Side-chain substitutions in a nanobody modelled against methyltransferase G

The site on ribosomal RNA small subunit methyltransferase G from Synechococcus sp. posed a mixed chemical problem. It combined an exposed strand, glutamine-bearing helices and proline-rich loops, so a binder had to cover nonpolar patches while accommodating the charges and hydrogen-bonding groups between them.

Target sequence: MKKADPPASEPPELEALWSSWLVDLGWQPSEPQQQQLQQLYSLVMAGNRTQNLTRITDPIDFWEKHLWDSLRGLRLLGSWDEIQAQPWRGIDIGTGAGFPGIPAQIALPQAHFTLLDSSQRKIAFVQEVLQQLSLAQARAVAQRAEIWGQDPQERGSYDLALARAVAAAEICAEYCLPLLKVGGRAILYRGHWTEAEAQTLKRALSLLGGKLIHVEAFTTPHSHGMRHCLLLEKVAPTPACYPRPPGIPKRQPLGQDKRR

Starting nanobody (VHH) sequence: ELQLVESGGGLVQAGGSLTVSCAASGFPLSRIISGWSRQAPGKERELVAMIDSHGGLPYADTVEGRFTISRDNAKNTLYLQMNSLKPEDTAMYYCVAYKRIHIGGIEMLKEYWGQGTQVTVSG

Backbone model:
């Protein structure tokens, strides 16, 4: 076992921060989960020395923007007791350095998350983190969402999809919905959210067999930034033509006003 | 090991038609995603059509309505029927297939590519 040497040498003592999650999140990690989250920080800082995994290097910013933020979205699924009892088959689309997927897997030990990103270099790092944290139920996958969503073994097979910092909401919907079971749900992590964006998303969802169930606005506990999480549900099968070939969803997003 | 060999490229007049073929060996195309990608001079590769085991047929907007992808499972062969060809369709056309592999703990759909067949549309 090797502890990564972070730029600040030692990570801060996080025990007071974990207890604040009871108020700010409605849950706090167990002692083993706290150790996993602390080690996640150290591993990301070490990997950041050879890759540009994140610009967020301050421990308190990391705690809030990568750890807390990742888990806050899961509250849209129900109470923590209910969420943690289920063996979610989940997918994190565009996981990057492993967010929100790795924190979600730590918080939900019964879940089986697929951590998907098109960057082989980032996924190699994610796989190293999964091994170091003993997260055997998670898997790292290097593939484009448009290709993964047409794989017969993966299409229509997930209970839960997460997407953070990937693309506009309607583009994320085209990535997520084909992968979900009917009745499956997606959580899209957003900063700002507007009525115009909501109407675009709703039009895209009608094409994809989904609905926007809930929009939750909140502020972050330390930096007081405005955030939104969107809860989508797949209510009908997604037409086989979606997701469209790689690149098309971004160049010609669904849900645009046709009068343009 | 999965191998892909394209054929059927050539010179064709604008407005004409052409069919390109991809013979696969070493693994059945009926069990994986496959498709056609093209690369015009000075441009990046563009996946223009895909087919899977369930008959999903996503097309790029630039070729929709003009190109038809199909697969003959008995011959393990993929086809692209190209109608109403335009000079902009001039490109090297590659067969591509996506097979699940596991390397170093990482799962991926590995891309297998043929050598390509040139399609040139004149006029």
């Amino acid at each position: 076992m090797k502890k990564a040497d972070p730029p600040a040498s030692e990570p801060p003592e996080l025990e007071a921060l974990w207890s604040s999650w009871l108020v700010d999140l409605g849950w706090q990690p167990s002692e083993p989960q706290q150790q996993q989250l602390q080690q996640l920080y150290s591993l990301v800082m070490a990997g950041n020395r050879t890759q540009n995994l994140t610009r967020i290097t301050d421990p308190i910013d990391f705690w809030e923007k990568h750890l807390w933020d990742s888990l806050r979205g899961l509250r849209l699924l129900g109470s923590w007791d209910e969420i943690q009892a289920q063996p979610w088959r989940g997918i994190d689309i565009g996981t990057g350095a492993g967010f929100p997927g790795i924190p979600a897997q730590i918080a939900l030990p019964q879940a089986h998350f697929t951590l998907l990103d098109s960057s082989q270099r980032k996924i190699a790092f994610v796989q190293e983190v999964l091994q170091q944290l003993s997260l055997a139920q998670a898997r790292a996958v290097a593939q484009r969402a448009e290709i993964w969503g047409q794989d017969p073994q993966e299409r229509g097979s997930y209970d839960l999809a997460l997407a953070r910092a990937v693309a506009a909401a309607e583009i994320c919907a085209e990535y997520c919905l084909p992968l979900l079971k009917v009745g499956g749900r997606a959580i899209l992590y957003r900063g700002h959210w507007t009525e115009a964006e909501a109407q675009t998303l709703k039009r895209a969802l009608s094409l994809l067999g989904g609905k926007l169930i809930h929009v939750e606005a909140f502020t972050t506990p330390h930096s007081h930034g405005m955030r939104h999480c969107l809860l989508l549900e797949k209510v009908a099968p997604t037409p086989a033509c979606y997701p469209r070939p790689p690149g098309i969803p971004k160049r010609q997003p669904l849900g645009q006003d046709k009068r343009r | 090991e999965l191998q892909l060999v394209e054929s059927g490229g050539g010179l064709v007049q604008a407005g004409g038609s052409l069919t390109v073929s991809c013979a696969a060996s070493g693994f059945p195309l009926s069990r994986i995603i496959s498709g056609w990608s093209r690369q015009a001079p000075g441009k990046e590769r563009e996946l223009v059509a895909m087919i899977d085991s369930h008959g999903g047929l996503p097309y790029a907007d630039t070729v929709e309505g003009r190109f038809t992808i199909s697969r003959d499972n008995a011959k393990n062969t993929l086809y692209l029927q190209m109608n109403s060809l335009k000079p902009e369709d001039t490109a090297m056309y590659y067969c591509v297939a996506y097979k699940r592999i596991h390397i170093g703990g990482i799962e991926m759909l590995k891309e297998y590519w043929g050598q390509g067949t040139q399609v040139t549309v004149s006029g």

All structures were computed, and each binding outcome was a prediction drawn from the modelled interface rather than a measurement. Residues were numbered sequentially along each chain, not by an antibody scheme. Every substitution was in the nanobody, and each mutant was made from and compared with the running best, initially the starting design.

1. P58→A replaced a CDR2 proline that rested against target Q150, C241 and P245. The substitution was predicted to weaken binding greatly and was not kept. The mutant could not be placed on the target with confidence, so its contacts were unknown. Alanine may have lacked both the packing surface and the backbone restraint of the proline ring.

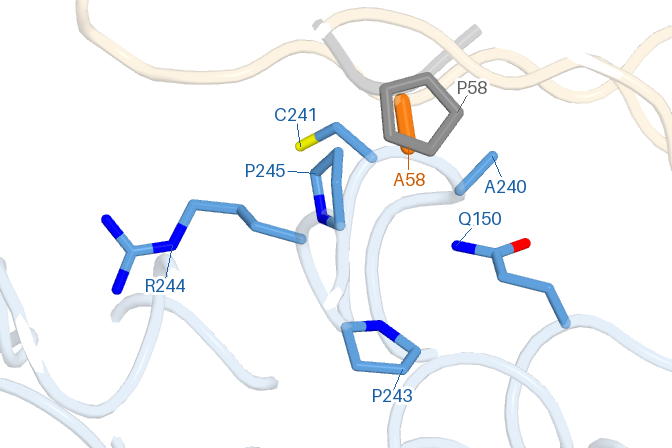
P58→A near target Q150, C241 and P245, with the old side chain in gray, the new one in orange and target residues in blue. In every panel, a dashed line is a polar contact in that particular model; the text goes by what most predictions agree on, which may be fewer bonds.

2. P58→Q + Y59→L changed the same proline and the adjacent CDR2 tyrosine, which only grazed target P245. The pair was expected to hurt severely and was discarded. No reliable binding geometry emerged. A flexible, polar glutamine was plausibly a poor stand-in for the ring, although its effect could not be separated from that of the leucine.

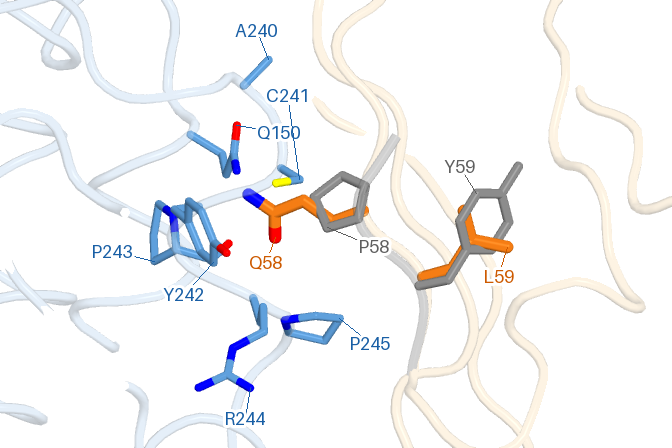
P58→Q + Y59→L laid onto the earlier design's pose, near target Q150, C241 and P245.

3. I106→F altered a CDR3 isoleucine that lay against I123, A124 and Q127 of a target helix. This was predicted to be strongly deleterious, and isoleucine stayed. The modelled complex was too uncertain to assign contacts, but the larger, flat ring probably did not fit a surface that accommodated a branched aliphatic side chain.

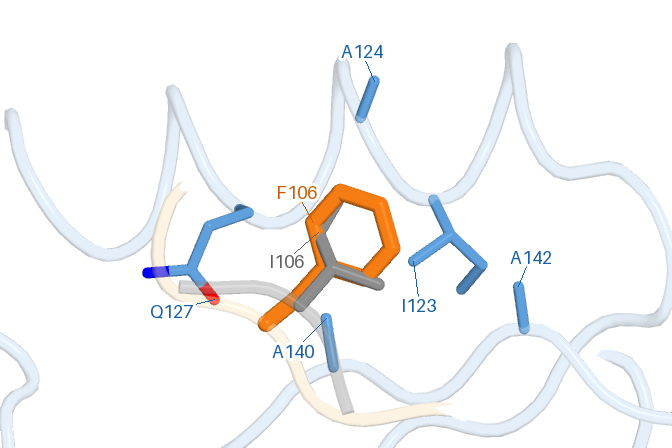
I106→F beside target I123, A124 and Q127.

4. P58→S exchanged the CDR2 proline that met target Q150, C241 and P245 for a small polar residue. It was predicted to impair binding substantially and was dropped. The mutant had no dependable placement. As with alanine, loss of the rigid, nonpolar ring was a likely cause, and a hydroxyl apparently did not compensate.

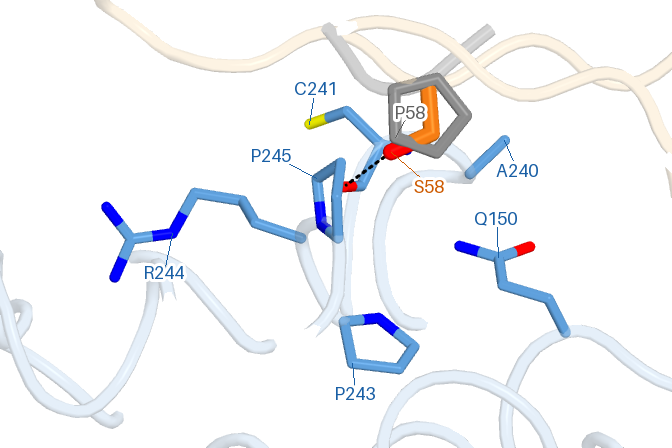
P58→S with target Q150, C241 and P245.

5. I33→T + Y98→Q replaced a CDR1 isoleucine in contact with target Q150 and D151, and a CDR3 tyrosine in contact with target I147. Together they were predicted to weaken binding sharply, so neither was retained. New contacts could not be established. Both substitutions traded nonpolar surface for smaller polar groups, which may have left this patch poorly covered, but their separate effects were unknown.

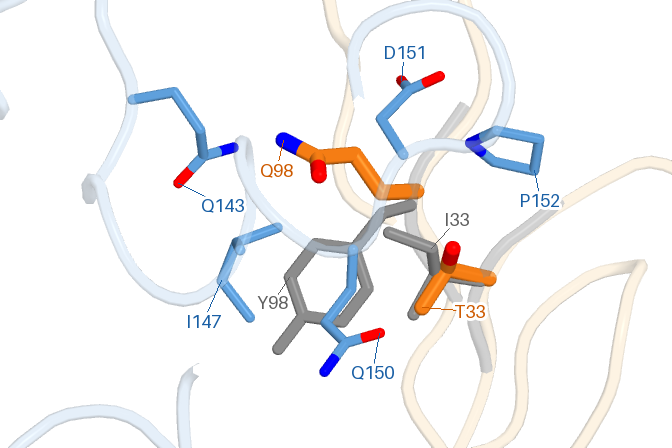
I33→T + Y98→Q laid onto the earlier design's pose, near target I147, Q150 and D151.

6. H54→A shortened a CDR2 histidine that leaned on target P152. The change was predicted to be neutral, and the running best was unchanged. Alanine made only a marginal contact with P152, suggesting that the imidazole ring had added little net benefit.

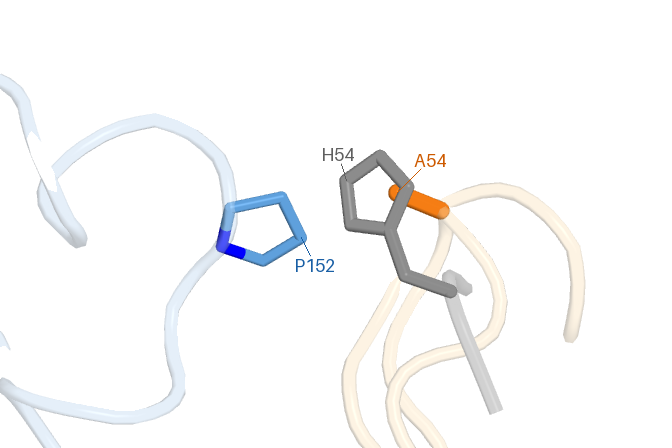
H54→A next to target P152.

7. G105→R added a long cationic side chain at a CDR3 glycine that lightly brushed target Q127 and A140. It was expected to hurt considerably and was rejected. No trustworthy complex was obtained. Arginine may have crowded the target helix or disfavored a loop conformation accessible to glycine.

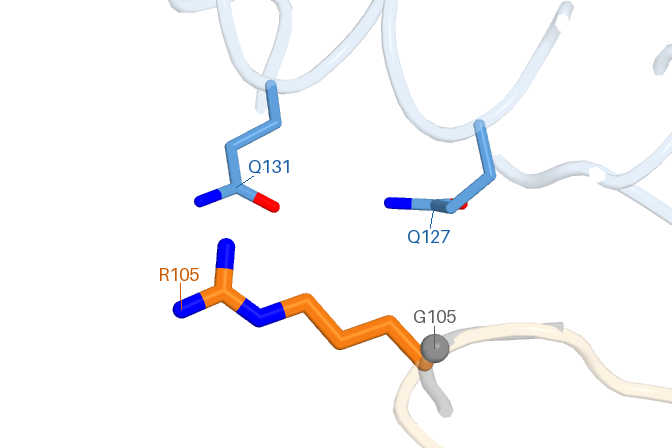
G105→R near target Q127 and Q131.

8. Y98→F + I106→A removed the hydroxyl from the CDR3 tyrosine on target I147 and truncated the isoleucine on target I123, A124 and Q127. The combination was predicted to impair binding severely and was not carried forward. Its position on the target was unresolved. Lost packing against the helix was a reasonable explanation, though a role for the hydroxyl could not be excluded.

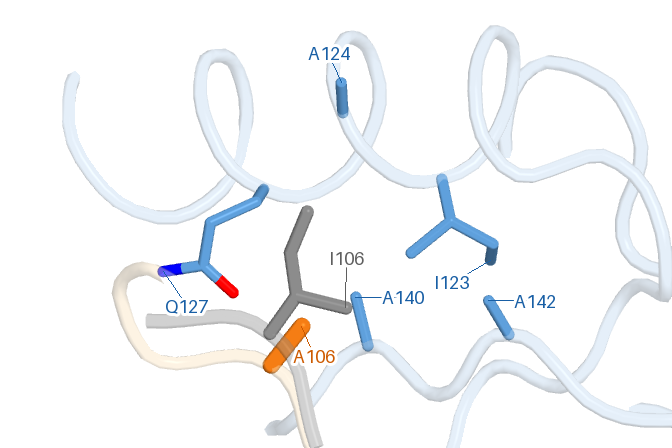
I106→A beside target I123, A124 and Q127.

9. I33→V + I106→V trimmed a carbon from each isoleucine, the first touching target Q150 and D151 and the second target I123, A124 and Q127. The mutant was predicted to weaken binding and was set aside. It too lacked a reliable placement. At least one of these positions seemed to need the full reach of isoleucine.

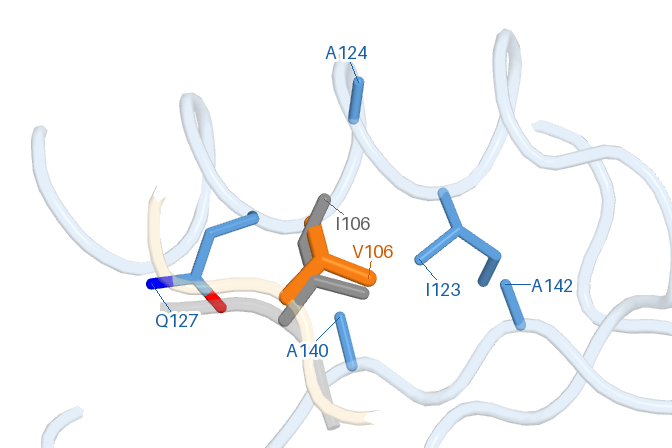
I106→V beside target I123, A124 and Q127.

10. G104→M replaced a CDR3 glycine in glancing contact with target Q127. The substitution was predicted to be deleterious, and glycine remained. With the bound arrangement uncertain, contacts offered no explanation; the loop may have depended on the backbone freedom of glycine.

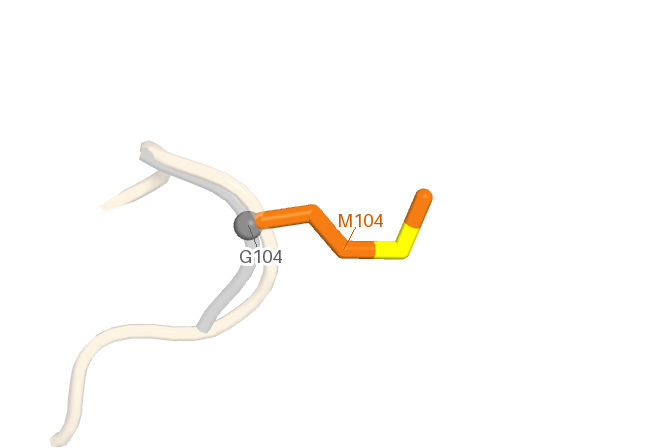
G104→M, with no target residue close enough to be drawn.

11. H102→T changed a CDR3 histidine that had no persistent contact with the target. It was predicted to improve binding, and this mutant became the running best. Threonine also made no lasting contact. Elsewhere, nanobody E107 no longer sat close to the like-charged target E154, and nanobody M108 lost its packing on target Q120. A shift in the loop may have eased charge repulsion, but direct contacts did not explain the gain.

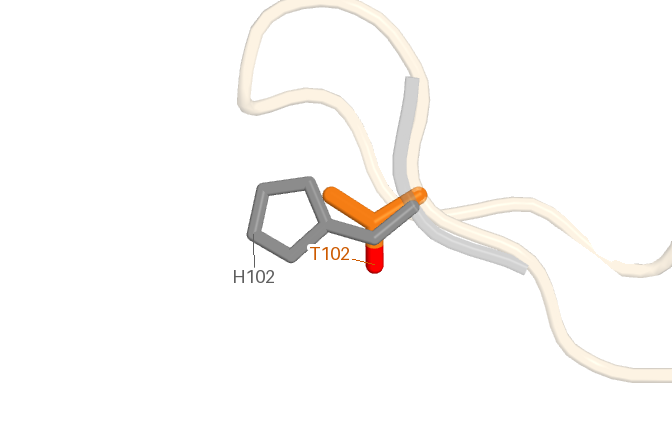
H102→T, with no target residue near enough to show.

12. P58→A was made with T102 in place, removing the ring that lay on target Q150, C241 and P245. It was expected to hurt and was not adopted. Of those partners, alanine kept only C241. The model also gained a hydrogen bond from nanobody R100 to target Q153 and packing of nanobody E107 on target R139, which apparently did not make up for the loss of the ring.

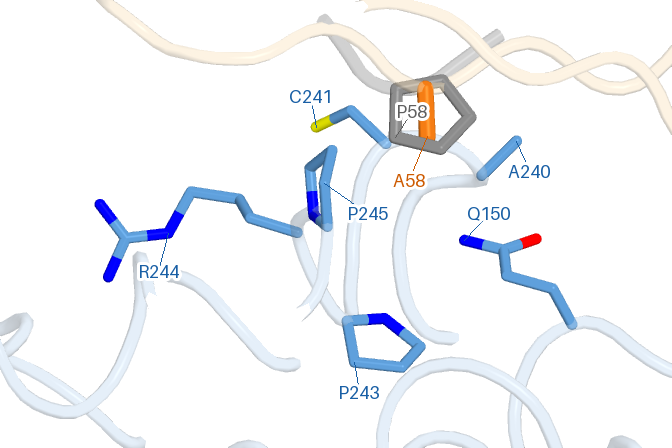
P58→A with target Q150, C241 and P245.

13. D52→N + L57→I altered a CDR2 aspartate resting on target P152 and a CDR2 leucine just reaching target A240. The pair was predicted to strengthen binding and joined T102 in the running best. N52 kept the P152 contact and formed a hydrogen bond to the backbone of target Q150, while I57 only skimmed target A240 and C241. Unlike a carboxylate, an amide can donate to a backbone carbonyl, which offered a plausible reason, but neither substitution was tested alone.

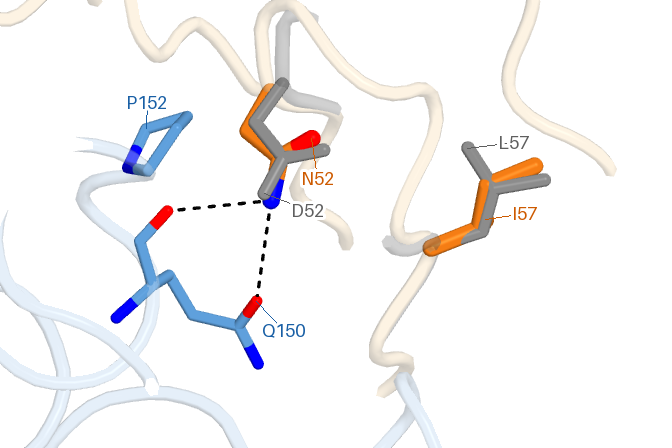
D52→N + L57→I with target Q150 and P152.

14. N52→W replaced the asparagine that bonded to the target Q150 backbone and lay against target P152. This was predicted to be highly deleterious, so asparagine was retained. The mutant could not be positioned reliably. The indole was probably too bulky for the space and unable to reproduce the amide's hydrogen bond.

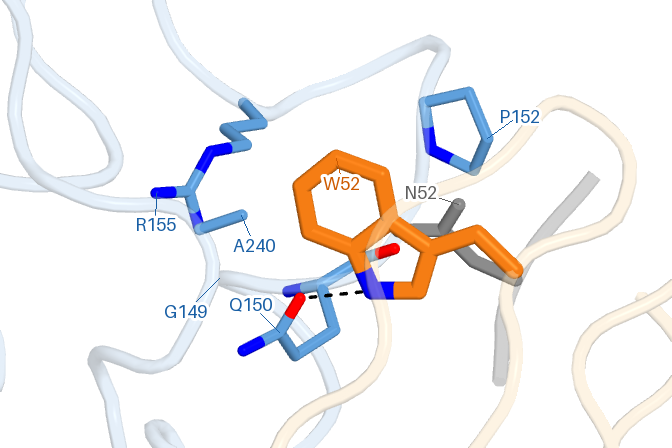
N52→W near target G149, Q150, P152 and R155.

15. L109→I changed a CDR3 leucine that packed against target Q143 and W148 and made a backbone hydrogen bond to Q143. The isomeric swap was predicted to weaken binding greatly and was discarded. No credible pose was available to show new contacts. Moving the branch point next to the main chain may have disturbed both the packing and the hydrogen bond.

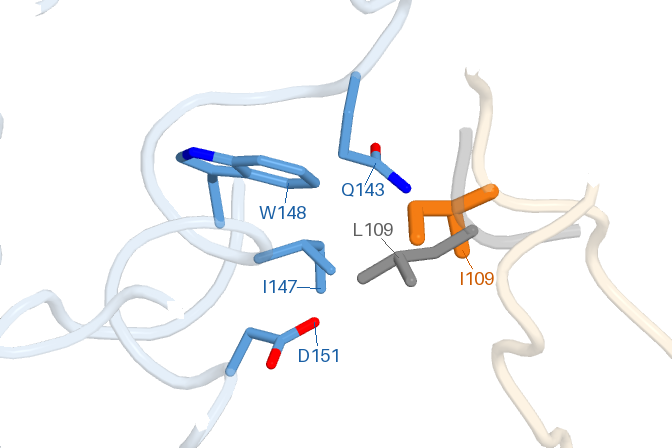
L109→I near target Q143, I147, W148 and D151.

16. H54→A shortened the CDR2 histidine on target P152, now alongside N52, I57 and T102. Here it was predicted to be beneficial, and the mutant became the running best. Alanine packed against P152, and nanobody framework residue E46 gained a salt bridge with target R251. Because the same substitution had been neutral in mutant 6, its value appeared to depend on the surrounding sequence. The smaller residue may have let the nanobody settle differently, although the local contact alone did not explain the gain.

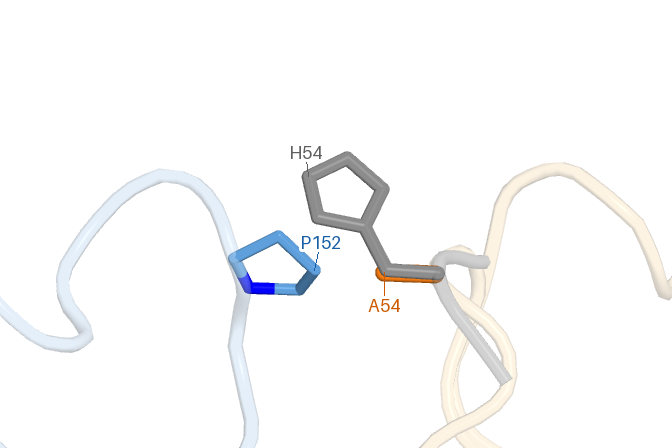
H54→A beside target P152.

The best design overall was mutant 16, which carried D52→N + H54→A + L57→I + H102→T. Together these substitutions were predicted to improve binding greatly over the start, and the interface was modelled with confidence.

Final nanobody sequence: ELQLVESGGGLVQAGGSLTVSCAASGFPLSRIISGWSRQAPGKERELVAMINSAGGIPYADTVEGRFTISRDNAKNTLYLQMNSLKPEDTAMYYCVAYKRITIGGIEMLKEYWGQGTQVTVSG

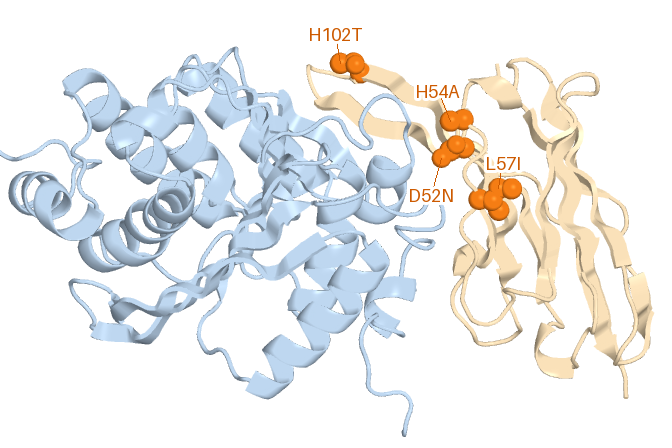
The whole final complex, with the target in pale blue, the nanobody in pale orange and side chains that differ from the start as orange spheres.

The predictions favored a binder whose CDR3 paired with the target strand and set closely fitted side chains around it. In the final model, nanobody E107 made main-chain hydrogen bonds with target A140 and A142 and a salt bridge with R139. Nanobody R100 paired with target D151 and E154, bonded to Q153 and lay on W148, despite the nearby positive charge of R139. Nonpolar coverage came from nanobody I106 on the helix around target A124, M108 on target A142, L109 on target Q143 and W148, Y98 on target I147, and CDR1 I33 on target Q150 and D151.

In CDR2, the predictions favored proline at 58, a hydrogen-bonding amide at 52 (tested together with I57) and, in that setting, a small residue at 54. Threonine was preferred to histidine at CDR3 position 102. The framework extended the interface, with E46 and D61 pairing with target R251 and R244 and L47 covering target P245 and P246, although these positions, like R100, E107 and M108, were never varied. The predictions disfavored replacing P58, placing large side chains at G104 or G105, introducing aromatic bulk at 52 or 106, moving the branch at 109, and the paired reductions in side-chain size among positions 33, 98 and 106.